Mutating a minibinder against Yarrowia POP5

The target is POP5 from Yarrowia, a protein subunit of the RNA-processing enzymes ribonuclease P and MRP. The site spans two helical segments, a strand and nearby loops, and our 65-residue binder meets it with its first two helices.

Target sequence: MVRLKSRYLLFQIVYPTDTLSTSEDAKTRFLKIHRTSDASVVNARNLTQIFKDEMEELHGDLGAGSIMTTLNVKYFSPVTSTGIVRVGRQFLREFWAALTNITDIDNTPVVINVVHVSATIKKCEIAAIERNQQIVRYLQRGGLAVKEEKVDMSDEE

Starting binder: QEYSEEERELRRKLLEMKIVSILLEAKLEAAEKGDEEREEEIYEIMEQVQNMNLEELQELYKRLQ

Predicted structure:
């Protein structure tokens, strides 16, 4: 049996708003963009289905049985609006495109950022811990800027 | 001490984020030991944390220290 290889993506849901203003303090702007998700709507189970539906919508029939069994949101934190999703290695590019095409969840505008990609969930969990620590430091320091990170593909195998 | 609703929400958010980080570190330790049952248990606790109020989170945080 050929062993199926997976990729793990650390993703963040960002909530754009027309009410953002440069006149607001940095802490208020940060909290509006990085707001807590509504766990009754945005959770691991619902996101798994939303992601699967978008894959079918955007790419049609990509061997749907294989995609449906390998695509799974392993973890989602509503307080940080971040999660870890597993996808089959061979569908990584299609899945990333699907994430960028999602523009709303339950009629709420969203942007889904991919923060980190790796072959292991361990590396995504380490990245999530580091990101949580940066956010906590930002909020405790009264809103000093949190460093924006590019997607990390260094461990792609 | 009496806090406004906004202050309570910020305190809850900060505390939940600290707890999630501690739980993720614990999951990494369980993974190093090959304890898959503990790893699953930790993810279940993380889901339960999402529904805790500030006082429940404070109690959990004390137990995790």

All structures and binding effects here are computed, not measured. Each step mutates the template, meaning the best binder so far.

We begin with p.Leu14Ser, in the binder's first helix, where leucine rests against target Val136, Leu139 and Gln140. The variant is predicted to bind far more weakly than the template. Serine only grazes those residues, probably being too small and polar to cover the patch.

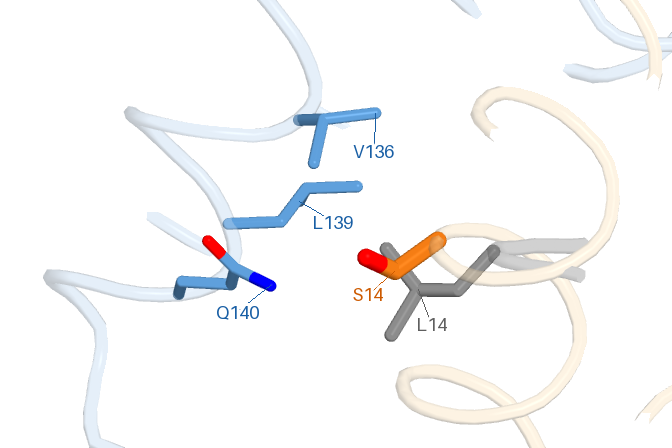
Binder p.Leu14Ser, with the old side chain gray, the new one orange, and target Val136, Leu139 and Gln140 blue. In every panel, a dashed line is a polar contact in that particular model; the text goes by what most predictions agree on, which may be fewer bonds.

The mutation p.Leu14Arg replaces the same leucine on that patch. Predicted engagement of the target wanes sharply. Arginine keeps only target Gln140, suggesting that length cannot substitute for a hydrophobic side chain.

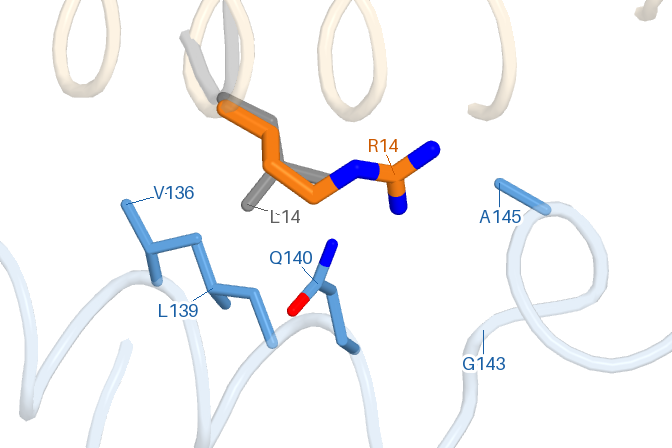
Binder p.Leu14Arg beside target Val136, Leu139 and Gln140.

Farther along the helix, p.Lys27Leu replaces a lysine that lies against target Glu125 and forms a salt bridge with it. This binder should bind much less avidly than the template. It cannot be placed reliably on the target, so loss of the charge pair is only a plausible explanation.

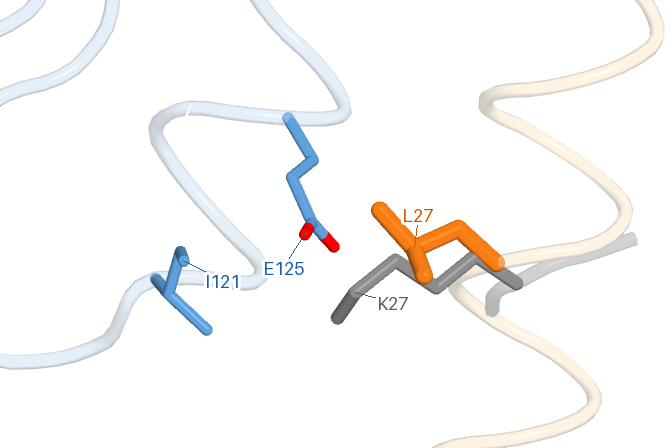
Binder p.Lys27Leu beside target Ile121 and Glu125.

With p.Lys27Gly, the side chain bridging to target Glu125 goes altogether. Modelled binding is far weaker, again without a dependable pose. The missing charge is the common thread, and glycine may also loosen the helix.

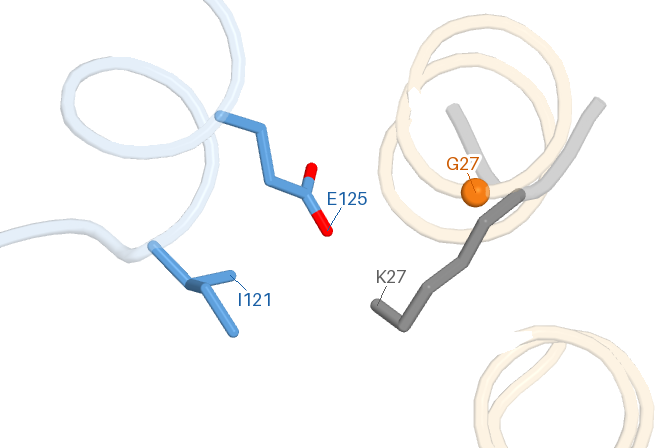
Binder p.Lys27Gly beside target Ile121 and Glu125.

Next come p.Ser21Thr, p.Leu24Phe and p.Leu28Ala. The serine hydrogen-bonds to target Asn132, binder Leu24 covers target Glu125 and Ile129, and binder Leu28 meets target Lys122 and Ile126. Computed engagement wanes. Phenylalanine adds target Tyr75, but threonine and alanine hold no steady contact, and binder Lys13 loses its bond to the target's His34 backbone. These losses probably outweigh the gain.

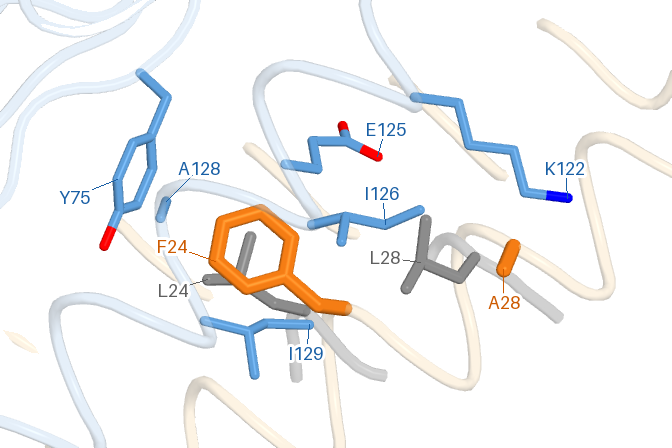
Binder p.Leu24Phe and p.Leu28Ala among target Tyr75, Lys122, Glu125, Ile126 and Ile129.

The following step combines p.Lys13Glu, p.Lys27Arg and p.Glu47Leu. Binder Lys13 touches target Leu31 and Val79 and hydrogen-bonds to target Thr36 and the His34 backbone. Binder Lys27 pairs with target Glu125, while the second-helix glutamate has no steady partner. The variant should bind much less avidly. No reliable pose emerges; the charge reversal is a suspect, but is not tested alone.

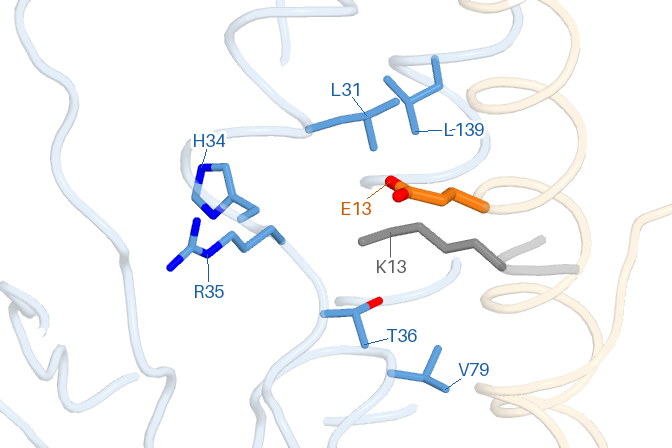
Binder p.Lys13Glu near target Leu31, His34, Thr36 and Val79.

Now take p.Leu10Asp, p.Leu14Ile and p.Met46Gly. Binder Leu10 brushes the target's own Lys27 and Leu139, binder Leu14 covers the patch around target Val136, and the second-helix methionine leans on target Tyr75. Predicted binding is far weaker. The binder shifts, its Asp10 and Glu32 forming salt bridges with target Lys27 and Lys122, respectively. However, isoleucine misses target Val136, glycine has no partner, and binder Lys13 and Met17 leave target Val79. New charge pairs apparently cannot repay the lost packing.

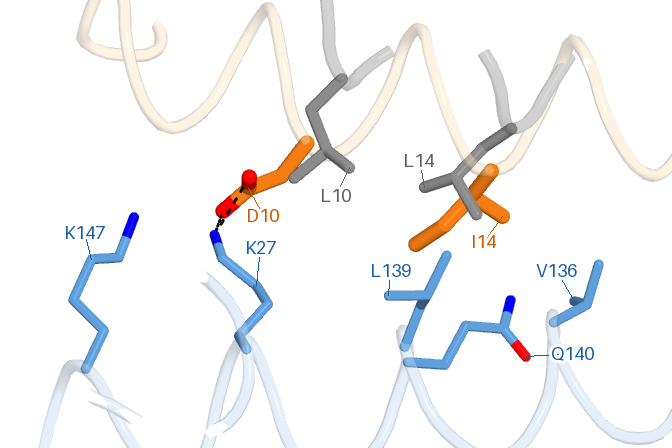
Binder p.Leu14Ile and p.Leu10Asp near target Lys27, Val136, Leu139 and Gln140.

The mutations p.Glu9Ile, p.Leu24Met and p.Lys27Asn replace an unpartnered first-helix glutamate, the leucine over target Glu125 and Ile129, and the bridging lysine. Modelled engagement falls steeply. In a shifted pose, isoleucine remains unpartnered, methionine meets target Tyr75, Ala128 and Ile129, and asparagine hydrogen-bonds to target Glu125. That neutral bond may be a poor substitute for the salt bridge, though contacts also change elsewhere.

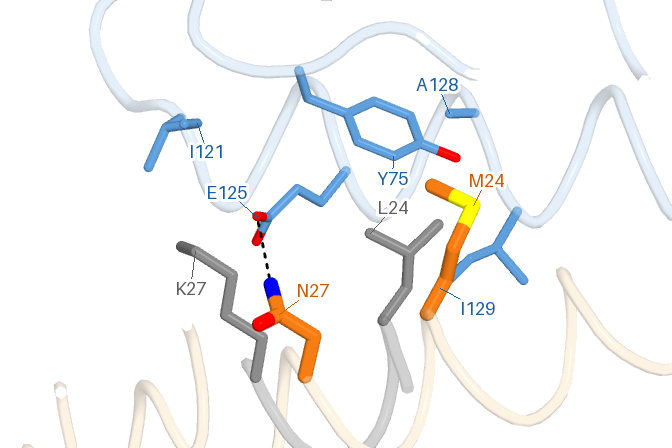
Binder p.Leu24Met and p.Lys27Asn among target Tyr75, Glu125, Ala128 and Ile129.

Still on the starting binder, p.Leu28Ile alters the leucine against target Lys122 and Ile126. This variant should bind more avidly, and it becomes the template. Isoleucine contacts target Lys122 and Glu125, while binder Glu32 gains a salt bridge to that lysine. Branching nearer the backbone may fit these side chains better and help the charges pair.

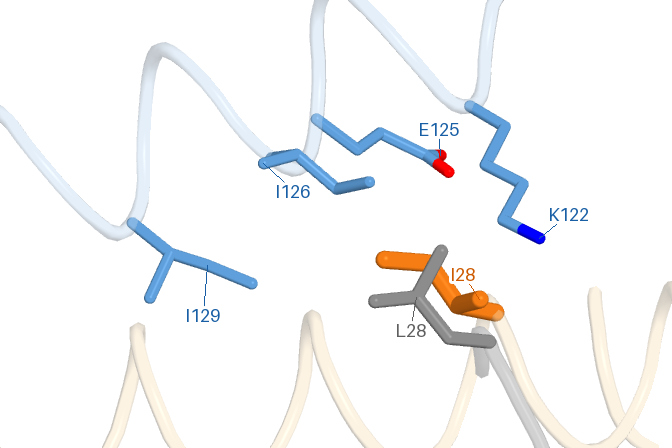
Binder p.Leu28Ile beside target Lys122, Glu125, Ile126 and Ile129.

In the third helix, p.Glu59Ala trims a glutamate with no steady target contact. Variant and template are predicted to bind about equally, so the mutation is not kept. Alanine finds no partner either, as expected away from the interface.

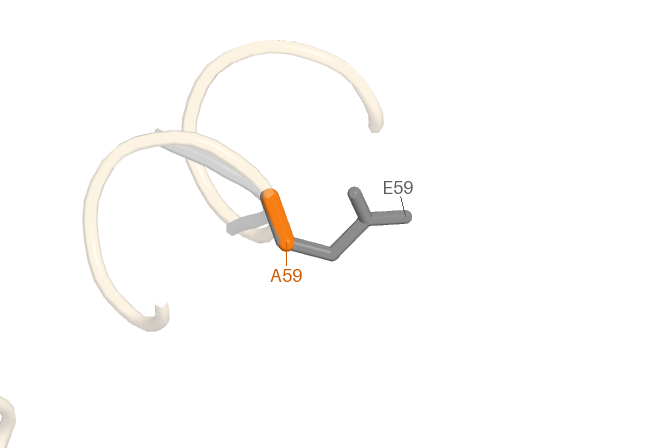
Binder p.Glu59Ala, with no target residue close enough to draw.

Back in the first helix, p.Val20His enlarges a valine that just skims target Tyr75 and Asn132. Predicted engagement declines. Histidine settles against target Tyr75 and Ser77, but binder Gln50 loses its hydrogen bond to the target's Phe76 backbone. The ring may crowd the approach to that strand.

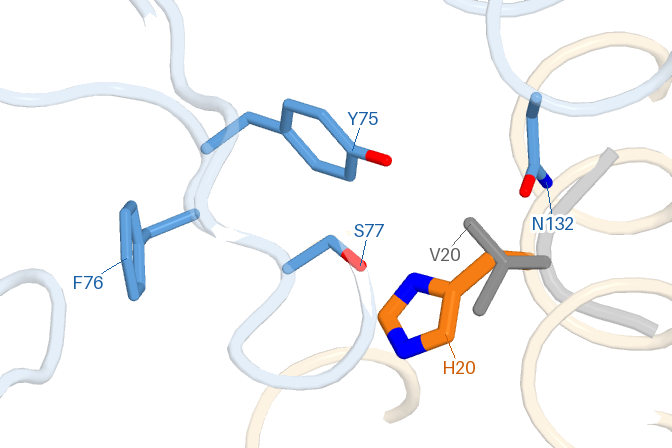
Binder p.Val20His near target Tyr75, Phe76, Ser77 and Asn132.

With p.Ser21Leu, we replace the serine that hydrogen-bonds to target Asn132. The binder should hold on less avidly than the template. Leucine touches target Ile129, Asn132 and Gln133, but the extra packing apparently fails to compensate for a hydrogen bond in this partly polar spot.

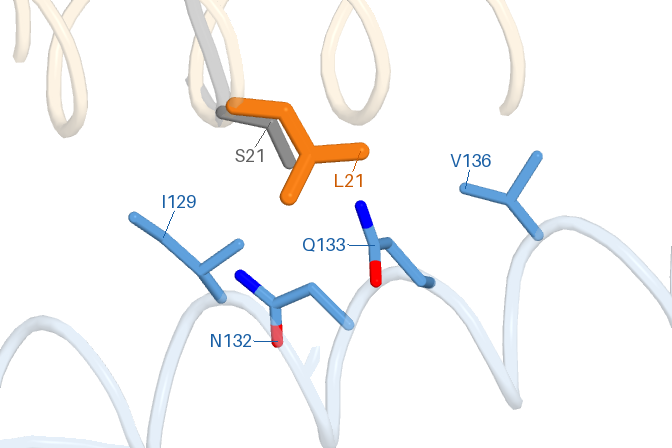
Binder p.Ser21Leu beside target Ile129, Asn132 and Gln133.

Another step joins p.Ser21Ala, p.Leu24Lys and the reversion p.Ile28Leu. In the template, the serine bonds to target Asn132, the leucine covers target Tyr75 and Ile129, and the isoleucine meets target Lys122 and Glu125. Computed binding is far weaker. Alanine merely brushes target Ile129, lysine keeps its predecessor's partners, and the restored leucine retains only target Lys122. Any of the three could contribute.

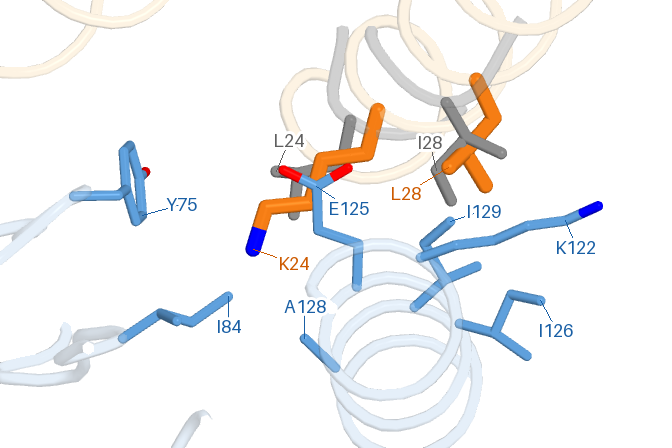
Binder p.Leu24Lys and p.Ile28Leu among target Tyr75, Lys122, Glu125 and Ile129.

On its own, p.Leu24Lys isolates the change over target Tyr75 and Ile129. Predicted engagement drops sharply. Lysine still reaches both, but target Glu125 loses its packing with binder Lys27 and its hydrogen bond with binder Tyr43. A charge in this hydrophobic seat probably disturbs the neighboring polar network.

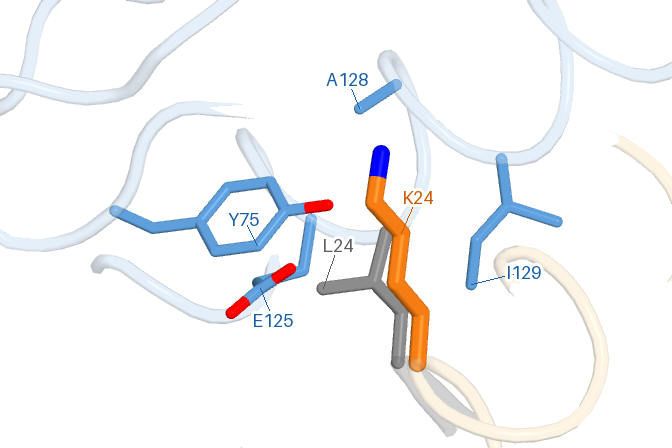
Binder p.Leu24Lys beside target Tyr75, Glu125, Ala128 and Ile129.

Then come p.Leu10Phe, p.Lys13Ile and p.Ala31Met, all in the first helix. The leucine grazes target Lys27 and Leu139, the lysine now rests on target Val79, and the alanine has no steady partner. This binder should bind more avidly, and all three mutations pass into the template. The pose shifts, with phenylalanine nestling among target Lys27, Phe30, Leu31, Leu139 and Leu144. Isoleucine meets target Phe30, methionine reaches target Lys122, and binder Glu7 forms a salt bridge with target Lys27. Broader hydrophobic coverage is the likely benefit, though no single mutation can claim it.

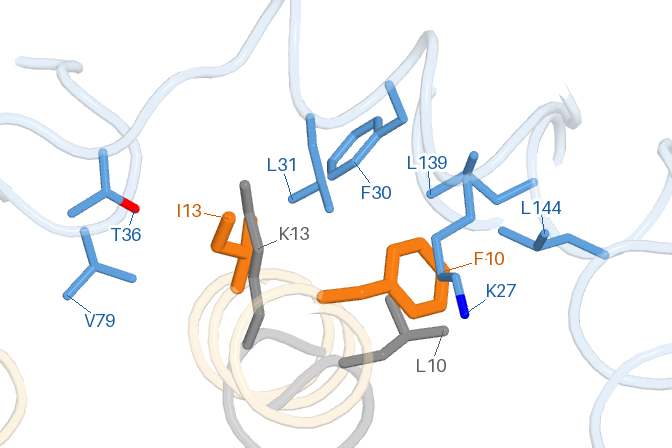
Binder p.Lys13Ile and p.Leu10Phe among target Lys27, Phe30, Leu31, Val79, Leu139 and Leu144.

The mutations p.Leu14Arg, p.Lys27Gly and p.Gln58Glu replace the leucine on target Val136, the lysine paired with target Glu125, and an unpartnered third-helix glutamine. The variant is predicted to bind far more weakly than the template. None of the new residues holds a steady contact, and the binder shifts, its Glu7 and Phe10 leaving target Lys27. The first two mutations, each damaging alone, probably explain this.

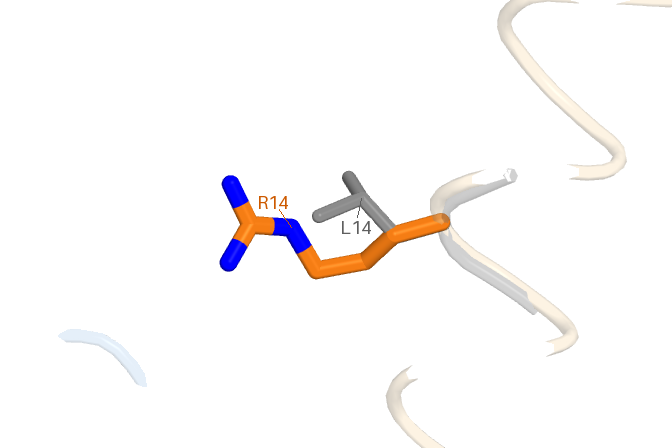
Binder p.Leu14Arg, with the old binder laid onto the new pose and no target residue close enough to draw.

The best design overall carries p.Leu10Phe, p.Lys13Ile, p.Leu28Ile and p.Ala31Met. Its interface is modelled with confidence, and it is predicted to bind far more tightly than the starting binder.

Final binder: QEYSEEEREFRRILLEMKIVSILLEAKIEAMEKGDEEREEEIYEIMEQVQNMNLEELQELYKRLQ

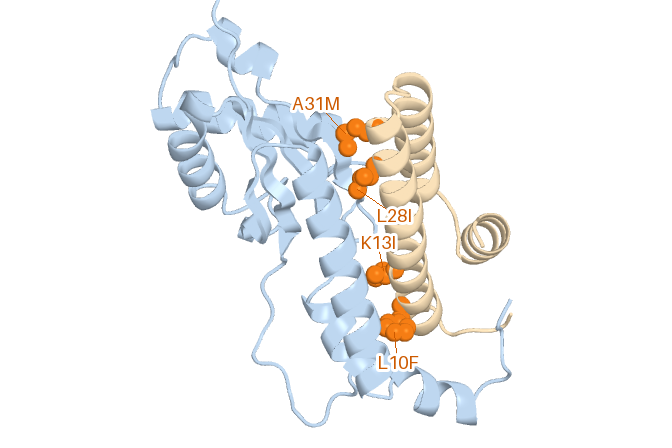
The final complex, with the target pale blue, the binder pale orange, and side chains that differ from the start as orange spheres.

For this target, the predictions favor a long hydrophobic stripe on the binder's first helix. Leucine suits position 14, against target Val136, and position 24, against target Ile129, with the never-mutated binder Met17 well packed between them. Binder Ile28 extends the stripe, as do Phe10, Ile13 and Met31, which are supported only as a group.

The favored polar anchor is target Glu125, held by binder Lys27 and Tyr43, while binder Met46 and Gln50 secure the target's strand. Serine fares best at binder position 21, although its hydrogen bond is absent from the final model. The predictions argue against polar or charged residues at binder position 14, lysine at 24, loss of the lysine at 27, and bulk at 20 or 21 that buys contact at the expense of a hydrogen bond.